The binder covered a largely hydrophobic surface on the arsenical resistance operon repressor ArsD from Spirochaetaceae. Two phenylalanines lay at its centre, surrounded by prolines and aliphatic side chains from short helices and loops, with a glutamine and a lysine toward one edge.

Target sequence: MNAEQVVRIFVPPTGECAGDNTWEKAARGIEERLRRRTGIKVRFETIYLFSPEFFAHPEVAQLIQSGQKPPIIMVNNRIIQAGGKLRERTIREALEG

Starting binder sequence: QLNFEDLSEEEKLEVILAFIRGLLTWVRKQIKEASPERAKIYRKWEKILEKRYKKVLEEYNKQ

Modelled complex:
Amino acid sequence: MNAEQVVRIFVPPTGECAGDNTWEKAARGIEERLRRRTGIKVRFETIYLFSPEFFAHPEVAQLIQSGQKPPIIMVNNRIIQAGGKLRERTIREALEG
Amino acid sequence: QLNFEDLSEEEKLEVILAFIRGLLTWVRKQIKEASPERAKIYRKWEKILEKRYKKVLEEYNKQ
């Protein structure tokens, strides 16, 4: 079974910032490198806090309310990181199991 | 035991409204307790949540 894996990255709302989200650019770079280097069938989603998509993930809302800071990184349905930087190795290791 | 995806559209909107109310309560507490620098971030979050609440409530009232 070669099902596509999903990496969801929950980031702060940025509607009033410079427009470009540096999180989204970093995630896109990691996605491309992972596909090229590993051959893993993976899709990245950037989800802004409080967007409609965010509310489908109540476990992320609970982390925010407990004081955890974005970014929140979820691989498939497992939260692997809260806060810090986006790092290819962390995401690759979660994808590989 | 009900998963969010199994809920009717009306029920999904009710769950979202409850989530937003809880997040607003939490954010308003953070604004009160945070440093001035961090409170600016939480005031932005409050505005976004209030706007989202109004939009979801609008959709809910159409049900």
């Amino acid at each position: 079974m070669n099902a596509e894996q999903v990496v969801r990255i929950f980031v702060p709302p940025t509607g009033e910032c410079a427009g470009d989200n540096t999180w989204e650019k970093a995630a896109r770079g990691i996605e491309e490198r992972l596909r090229r280097r590993t051959g893993i069938k993976v899709r990245f989603e950037t989800i802004y806090l409080f967007s409609p998509e965010f509310f489908a993930h109540p476990e992320v809302a609970q982390l925010i309310q407990s004081g955890q800071k974005p970014p929140i990184i979820m691989v498939n349905n497992r939260i692997i990181q809260a806060g810090g930087k986006l790092r290819e190795r962390t995401i690759r290791e979660a994808l590989e199991g | 035991q009900l998963n969010f995806e199994d809920l009717s559209e009306e029920e999904k909107l009710e769950v979202i409204l409850a989530f937003i109310r809880g997040l607003l309560t939490w954010v308003r507490k953070q604004i009160k307790e945070a440093s001035p620098e961090r409170a600016k971030i939480y005031r932005k979050w409050e505005k976004i949540l209030e706007k989202r609440y109004k939009k979801v409530l609008e959709e809910y009232n159409k049900q």

The 63-residue minibinder, which served as the first reference, used two helices. The first placed I16, F19, I20 and L23 against target F55, and W26 against target I64 and Q65. The second gathered W45, I48, L49 and R52 around target F50. All structures and effects described here were computed, from predicted complexes assessed at their interface, and none was measured.

## Mutant 1

G22->N/W26->L/L49->M/R52->F lowered predicted affinity. In the reference, binder W26 and R52 hydrogen-bonded to the backbone of target Q65 and F50, respectively. Leucine and phenylalanine side chains cannot make such bonds, which may explain the loss, but the mutant could not be placed reliably on the target.

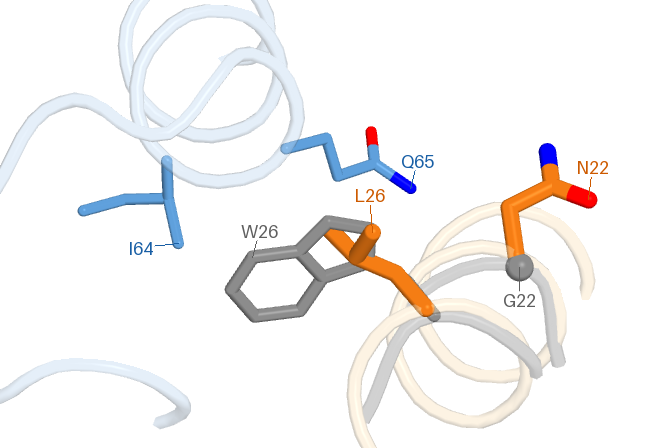
W26->L and G22->N overlaid on the reference pose near target I64 and Q65, with old side chains gray, new ones orange and target residues blue. The close-ups each come from a single predicted structure, whose polar contacts are dashed; a bond that most other predictions lack is treated as absent in the text.

## Mutant 2

I16->L/W26->S was predicted to bind far more weakly. Binder I16 had rested against target F55, and W26 had covered target I64 and Q65. No dependable binding geometry emerged. Serine probably left much of the ring's space empty, though the altered branching at position 16 could also have mattered.

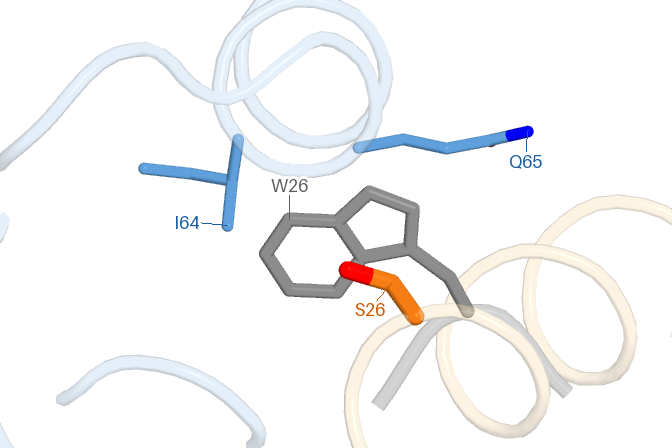
W26->S beside target I64 and Q65.

## Mutant 3

F19->Y/R38->E left predicted affinity about the same, and the reference was kept. Binder Y19 met target F55 and P58 just as phenylalanine had. On the second helix, glutamate replaced a positive charge near target K69, which should have eased repulsion, but it only grazed that lysine.

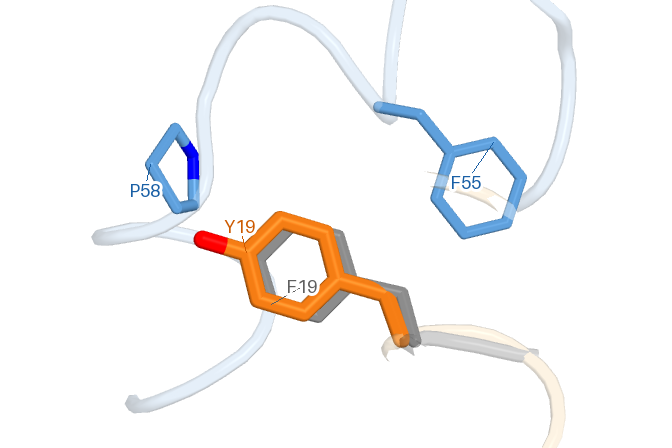
F19->Y beside target F55 and P58.

## Mutant 4

With F4->N/F19->K/R38->Q/R52->L, the modelled interface deteriorated. Binder F4 had lain against target A56, and F19 against target F55 and P58, all nonpolar partners likely to suit asparagine and lysine poorly. Leucine also lacked the hydrogen-bond donors of binder R52. The mutant's placement was uncertain, and these possible costs could not be separated.

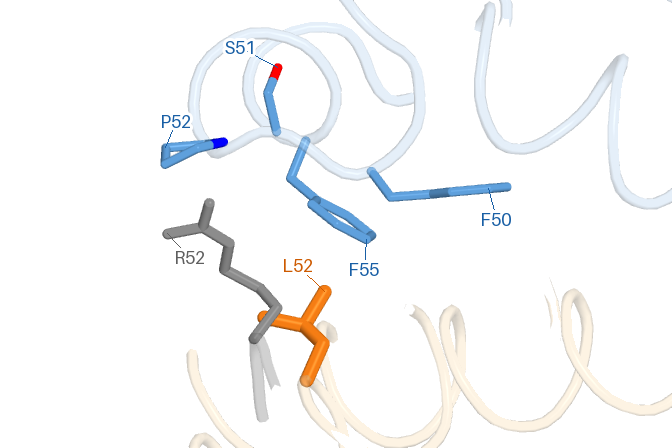
R52->L with target F50, S51, P52 and F55.

## Mutant 5

L23->V/R38->Q caused a large fall in predicted affinity. Binder L23 had spanned target F50, F55 and Q65 in the middle of the site, and the shorter, beta-branched valine plausibly could not reach as far. Loss of binder R38 had been tolerated in mutant 3, pointing suspicion at valine, although there was no trustworthy complex to inspect.

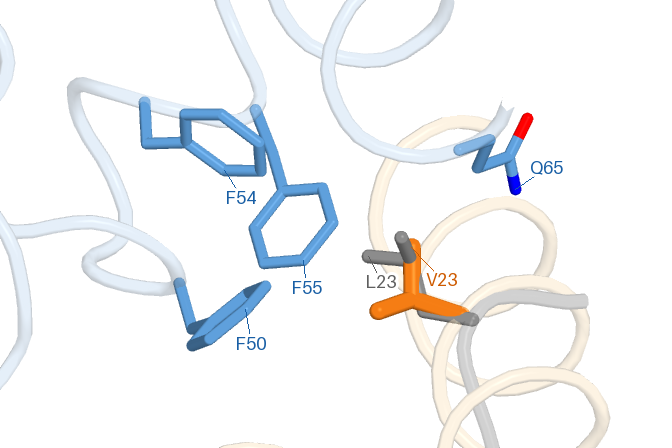
L23->V among target F50, F54, F55 and Q65.

## Mutant 6

The predicted effect of E5->K/F19->Y/L23->K/W26->H was strongly negative. The new contacts could not be established, but lysine at binder position 23 would have brought a charge against target F50 and F55, where shedding water is costly. Histidine also offered target I64 and Q65 a smaller ring. Binder E5 had lacked a consistent partner, and Y19 had been tolerated earlier.

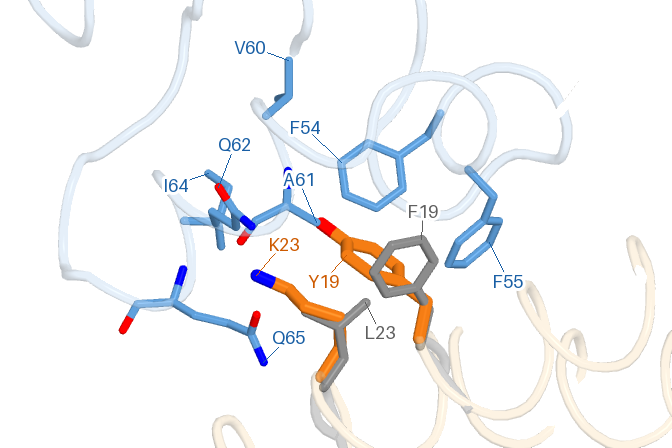
F19->Y and L23->K overlaid on the reference pose with target F54, F55, V60, A61, Q62, I64 and Q65.

## Mutant 7

For L23->H/R52->L, predicted affinity fell steeply. Both original binder residues had engaged target F50, one through nonpolar contact and the other through a hydrogen bond to its backbone. A polar ring at 23 and a side chain without donors at 52 may have undone both interactions, though the binding mode remained unresolved.

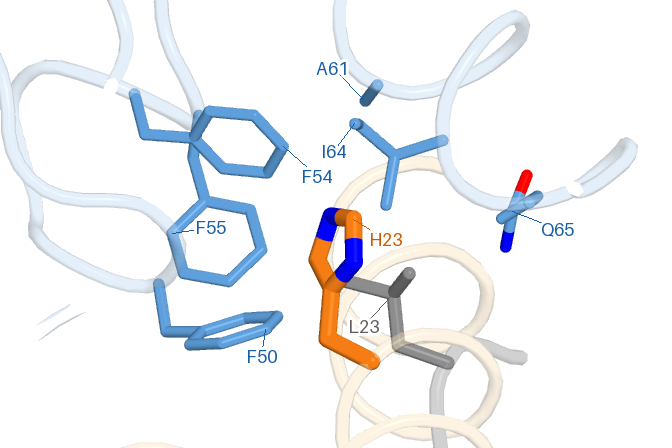
L23->H among target F50, F54, F55, A61, I64 and Q65.

## Mutant 8

W26->I/K44->Y/W45->I/L49->K made the modelled interface much worse. Binder W45 had covered target P13, L49 and F50, while the binder's own L49 also touched target F50 and its K44 formed a salt bridge with target E16. No reliable arrangement was found. Shrinking both tryptophans and putting a charge beside target F50 probably removed too much hydrophobic contact.

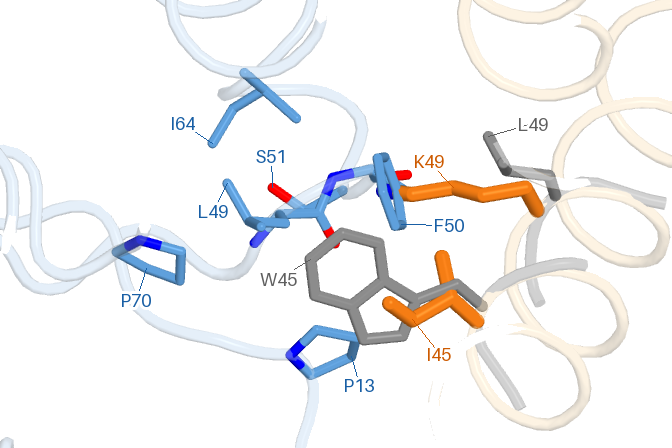
W45->I and L49->K overlaid on the reference pose with target P13, L49, F50, S51, I64 and P70.

## Mutant 9

W26->F/R38->E was predicted to bind far more tightly and became the reference. Binder F26 gave up tryptophan's hydrogen bond and its contact with target I64, lying against target Q65 and G67. Binder E38 formed a salt bridge with target K69, replacing a like-charge encounter, and binder W45 gained contact with target P70. Charge complementarity and a better-seated ring may both have helped. Neither could take sole credit, especially as E38 had brought no gain alongside Y19 in mutant 3.

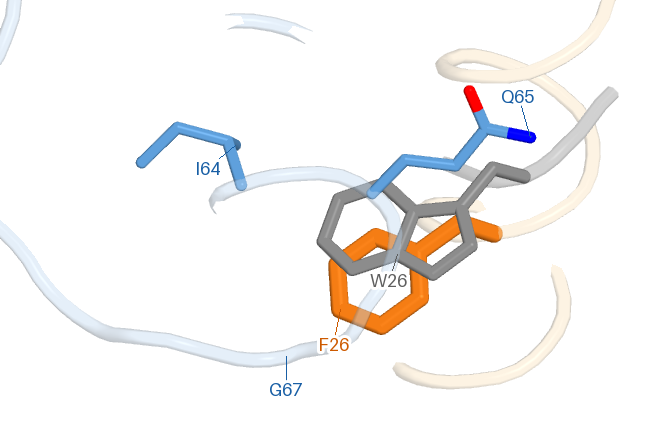
W26->F beside target I64, Q65 and G67.

## Mutant 10

E5->I/L23->M had a negative predicted effect relative to the new reference. Binder M23 kept leucine's contacts with target F50, I64 and Q65 but lost F55. Nearby, binder F19 exchanged target P58 for F54 and Q65, while position 5 lost its faint contact with target A56. The rearrangement suggested that shape mattered at position 23 as well as hydrophobicity.

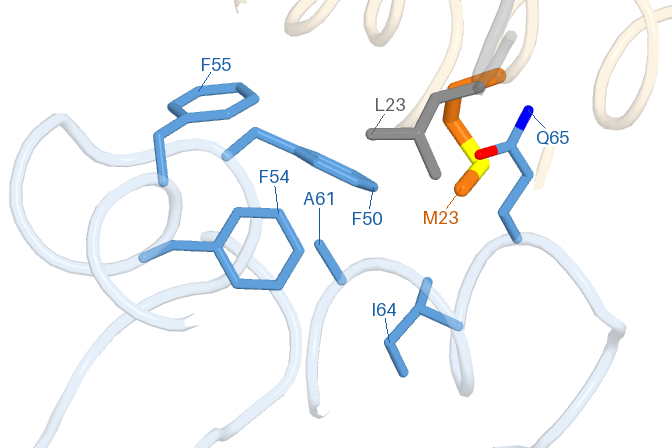
L23->M among target F50, F54, F55, A61, I64 and Q65.

## Mutant 11

F4->L/E5->A/I48->L/R52->H sharply reduced predicted affinity. Binder I48 had fitted against target P13 and F50, while R52 bonded to the target F50 backbone and lay along target P52 and F55. Histidine may have been too short for that role, and the leucines may have fitted less well at 4 and 48, but the predicted complex was too uncertain to tell.

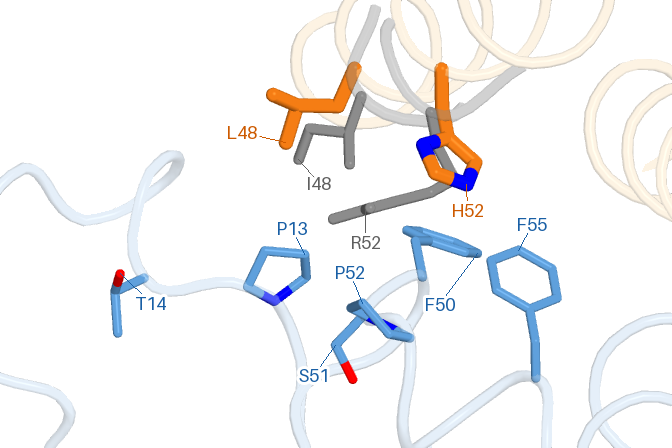
R52->H and I48->L with target P13, T14, F50, S51, P52 and F55.

## Mutant 12

The modelled interface deteriorated greatly with I16->H/I20->F/G22->K/L49->W. Binder I16 and I20 had contacted target F55, binder L49 had met target F50, and binder G22 had just brushed target Q65. All the replacements added a ring or a long chain, so crowding was a plausible cause, though no credible placement was available to confirm it.

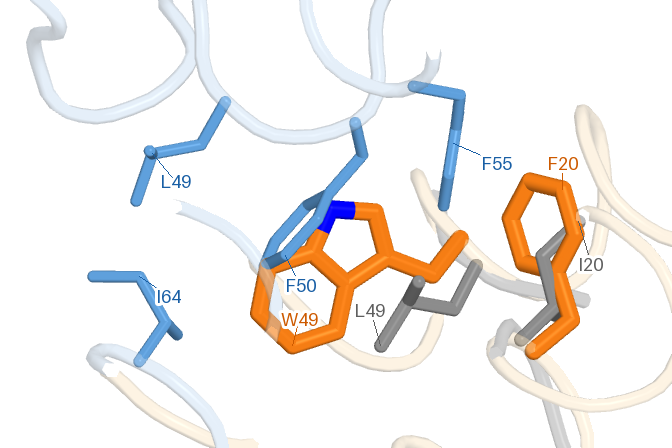
L49->W and I20->F overlaid on the reference pose with target L49, F50, F55 and I64.

## Mutant 13

L23->M/W45->Y was expected to bind much more weakly. Binder W45 had stretched across target P13, L49, F50 and P70, a patch that tyrosine would probably cover less fully. Mutant 10 had also carried M23, yet lost less and retained a defined binding mode, which this mutant lacked. That contrast suggested an added cost from losing the tryptophan.

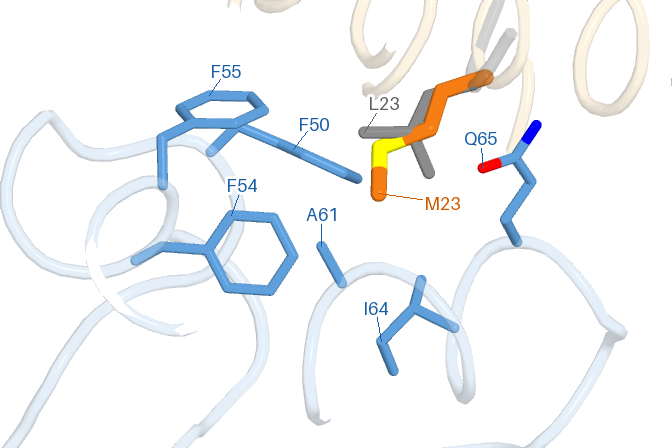
L23->M with target F50, F54, F55, A61, I64 and Q65.

## Mutant 14

With E5->I/F19->Y/L49->Y/R52->S, predicted affinity dropped a long way. The binder's position became doubtful, leaving only the old contacts as a guide. Serine was unlikely to match the reach of binder R52 toward the target F50 backbone, and tyrosine at binder position 49 may have crowded the same target residue.

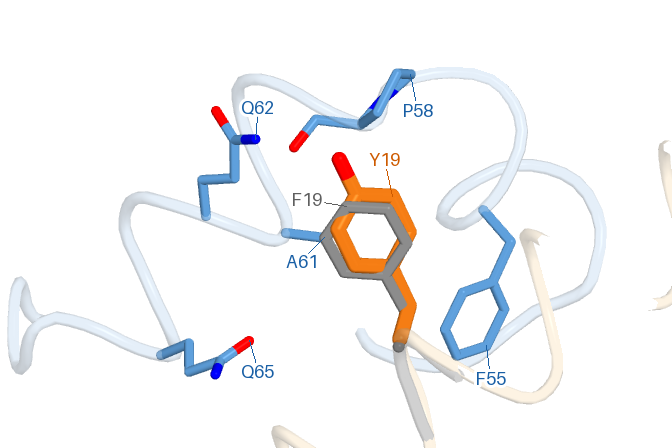
F19->Y overlaid on the reference pose with target F55, P58, A61, Q62 and Q65.

## Mutant 15

G22->Q/F26->Q had a large negative predicted effect. Binder Q22 made fuller contact with target Q65 than glycine had, but Q26 only skimmed target Q65 and G67, where phenylalanine had sat closely. The added contact apparently could not compensate for losing a broad, flat ring at this edge of the site.

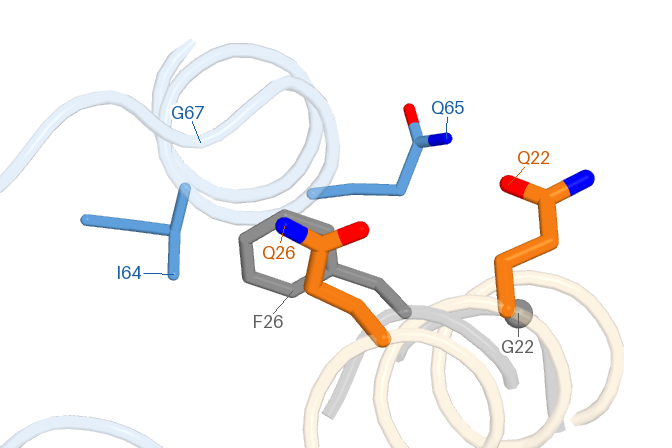
F26->Q and G22->Q beside target I64, Q65 and G67.

## Mutant 16

F4->Y/I16->L lowered predicted affinity severely. Binder F4 had contacted target A56, and binder I16 target F55, whereas the mutant could not be positioned with confidence. The contacts did not explain so large a loss from such conservative substitutions. I16->L had also appeared in mutant 2, likewise accompanied by another change.

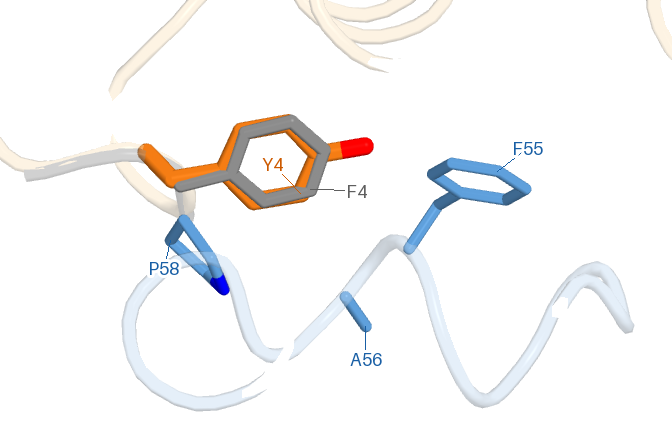
F4->Y overlaid on the reference pose with target F55, A56 and P58.

## Mutant 17

Q1->H/F19->L/K44->E/K51->E raised predicted affinity greatly, and this mutant became the reference. Binder L19 kept phenylalanine's contacts with target F55, P58 and A61, and neighbouring L23 now also reached target F54. Binder positions 1, 44 and 51 had no persistent partners before or after. The smaller leucine may have let the first helix settle more closely, while the glutamates may have altered longer-range electrostatics, but no substitution was isolated.

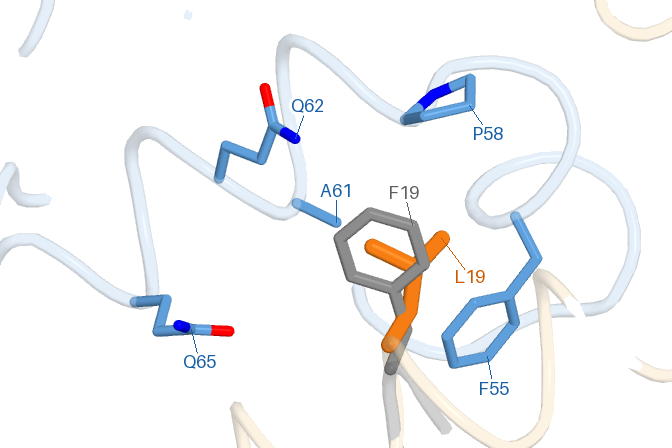
F19->L with target F55, P58, A61, Q62 and Q65.

## Mutant 18

H1->Q/N3->L/E9->K/F26->W made little difference to predicted affinity and was not carried forward. Binder positions 1, 3 and 9 remained without lasting target contacts. Binder W26 covered target Q65 and G67 and restored the hydrogen bond to the Q65 backbone, without evident net benefit. Either aromatic ring seemed acceptable in this background.

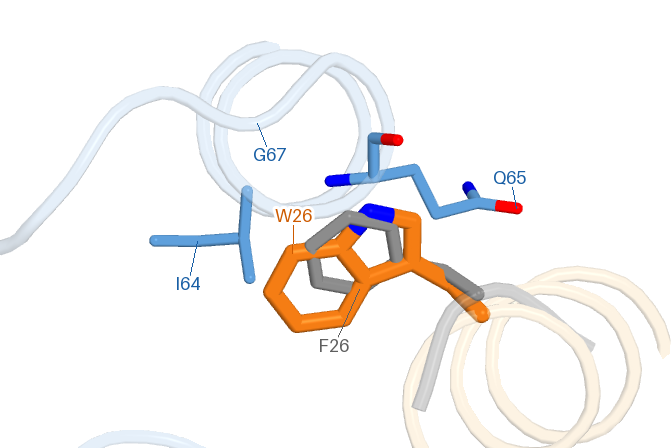
F26->W beside target I64, Q65 and G67.

## The resulting design

The best design was mutant 17, which differed from the start by Q1->H/F19->L/W26->F/R38->E/K44->E/K51->E. It was predicted to bind far more tightly than the starting binder, and its interface was modelled with confidence.

Final binder sequence: HLNFEDLSEEEKLEVILALIRGLLTFVRKQIKEASPEEAKIYREWEKILEERYKKVLEEYNKQ

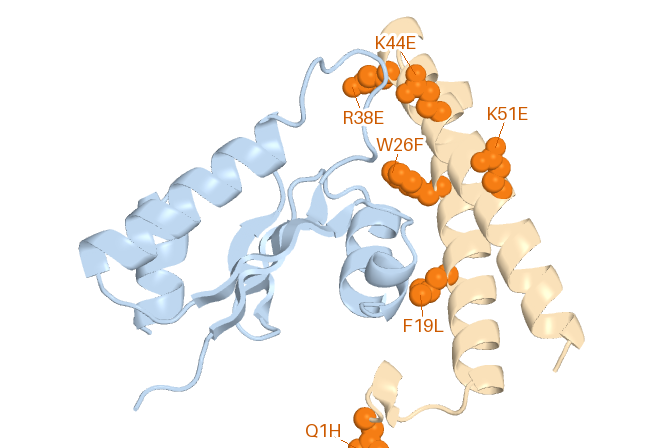
The final complex, with the target pale blue, the binder pale orange and side chains that differ from the start shown as orange spheres.

The predictions favored closely fitted hydrophobic cover over target F50 and F55. On the binder's first helix, this meant aliphatic I16, L19, I20 and L23 around target F55, with L23 also reaching target F50, F54, I64 and Q65. Binder position 26 suited phenylalanine or tryptophan over target Q65 and G67. On the second helix, broad W45 and aliphatic I48 and L49 surrounded target F50, while R52 supplied a long hydrogen-bond donor to its backbone. Binder F4 covered target A56 and P58 from a loop.

Both predicted gains included replacing positive binder residues with glutamate, at 38 and then at 44 and 51. That preference remained tentative, since none of these was among the final interface contacts.

The predictions disfavored mutants with shorter, polar or charged residues at binder position 23, nonaromatic residues at 26, smaller ones at 45, bulky rings at 20 or 49, or any tested replacement of R52. Even mild changes at 4, 16, 23 and 48 accompanied losses. Because substitutions always came in groups, these patterns supported preserving the shape of the hydrophobic centre more firmly than any single residue choice.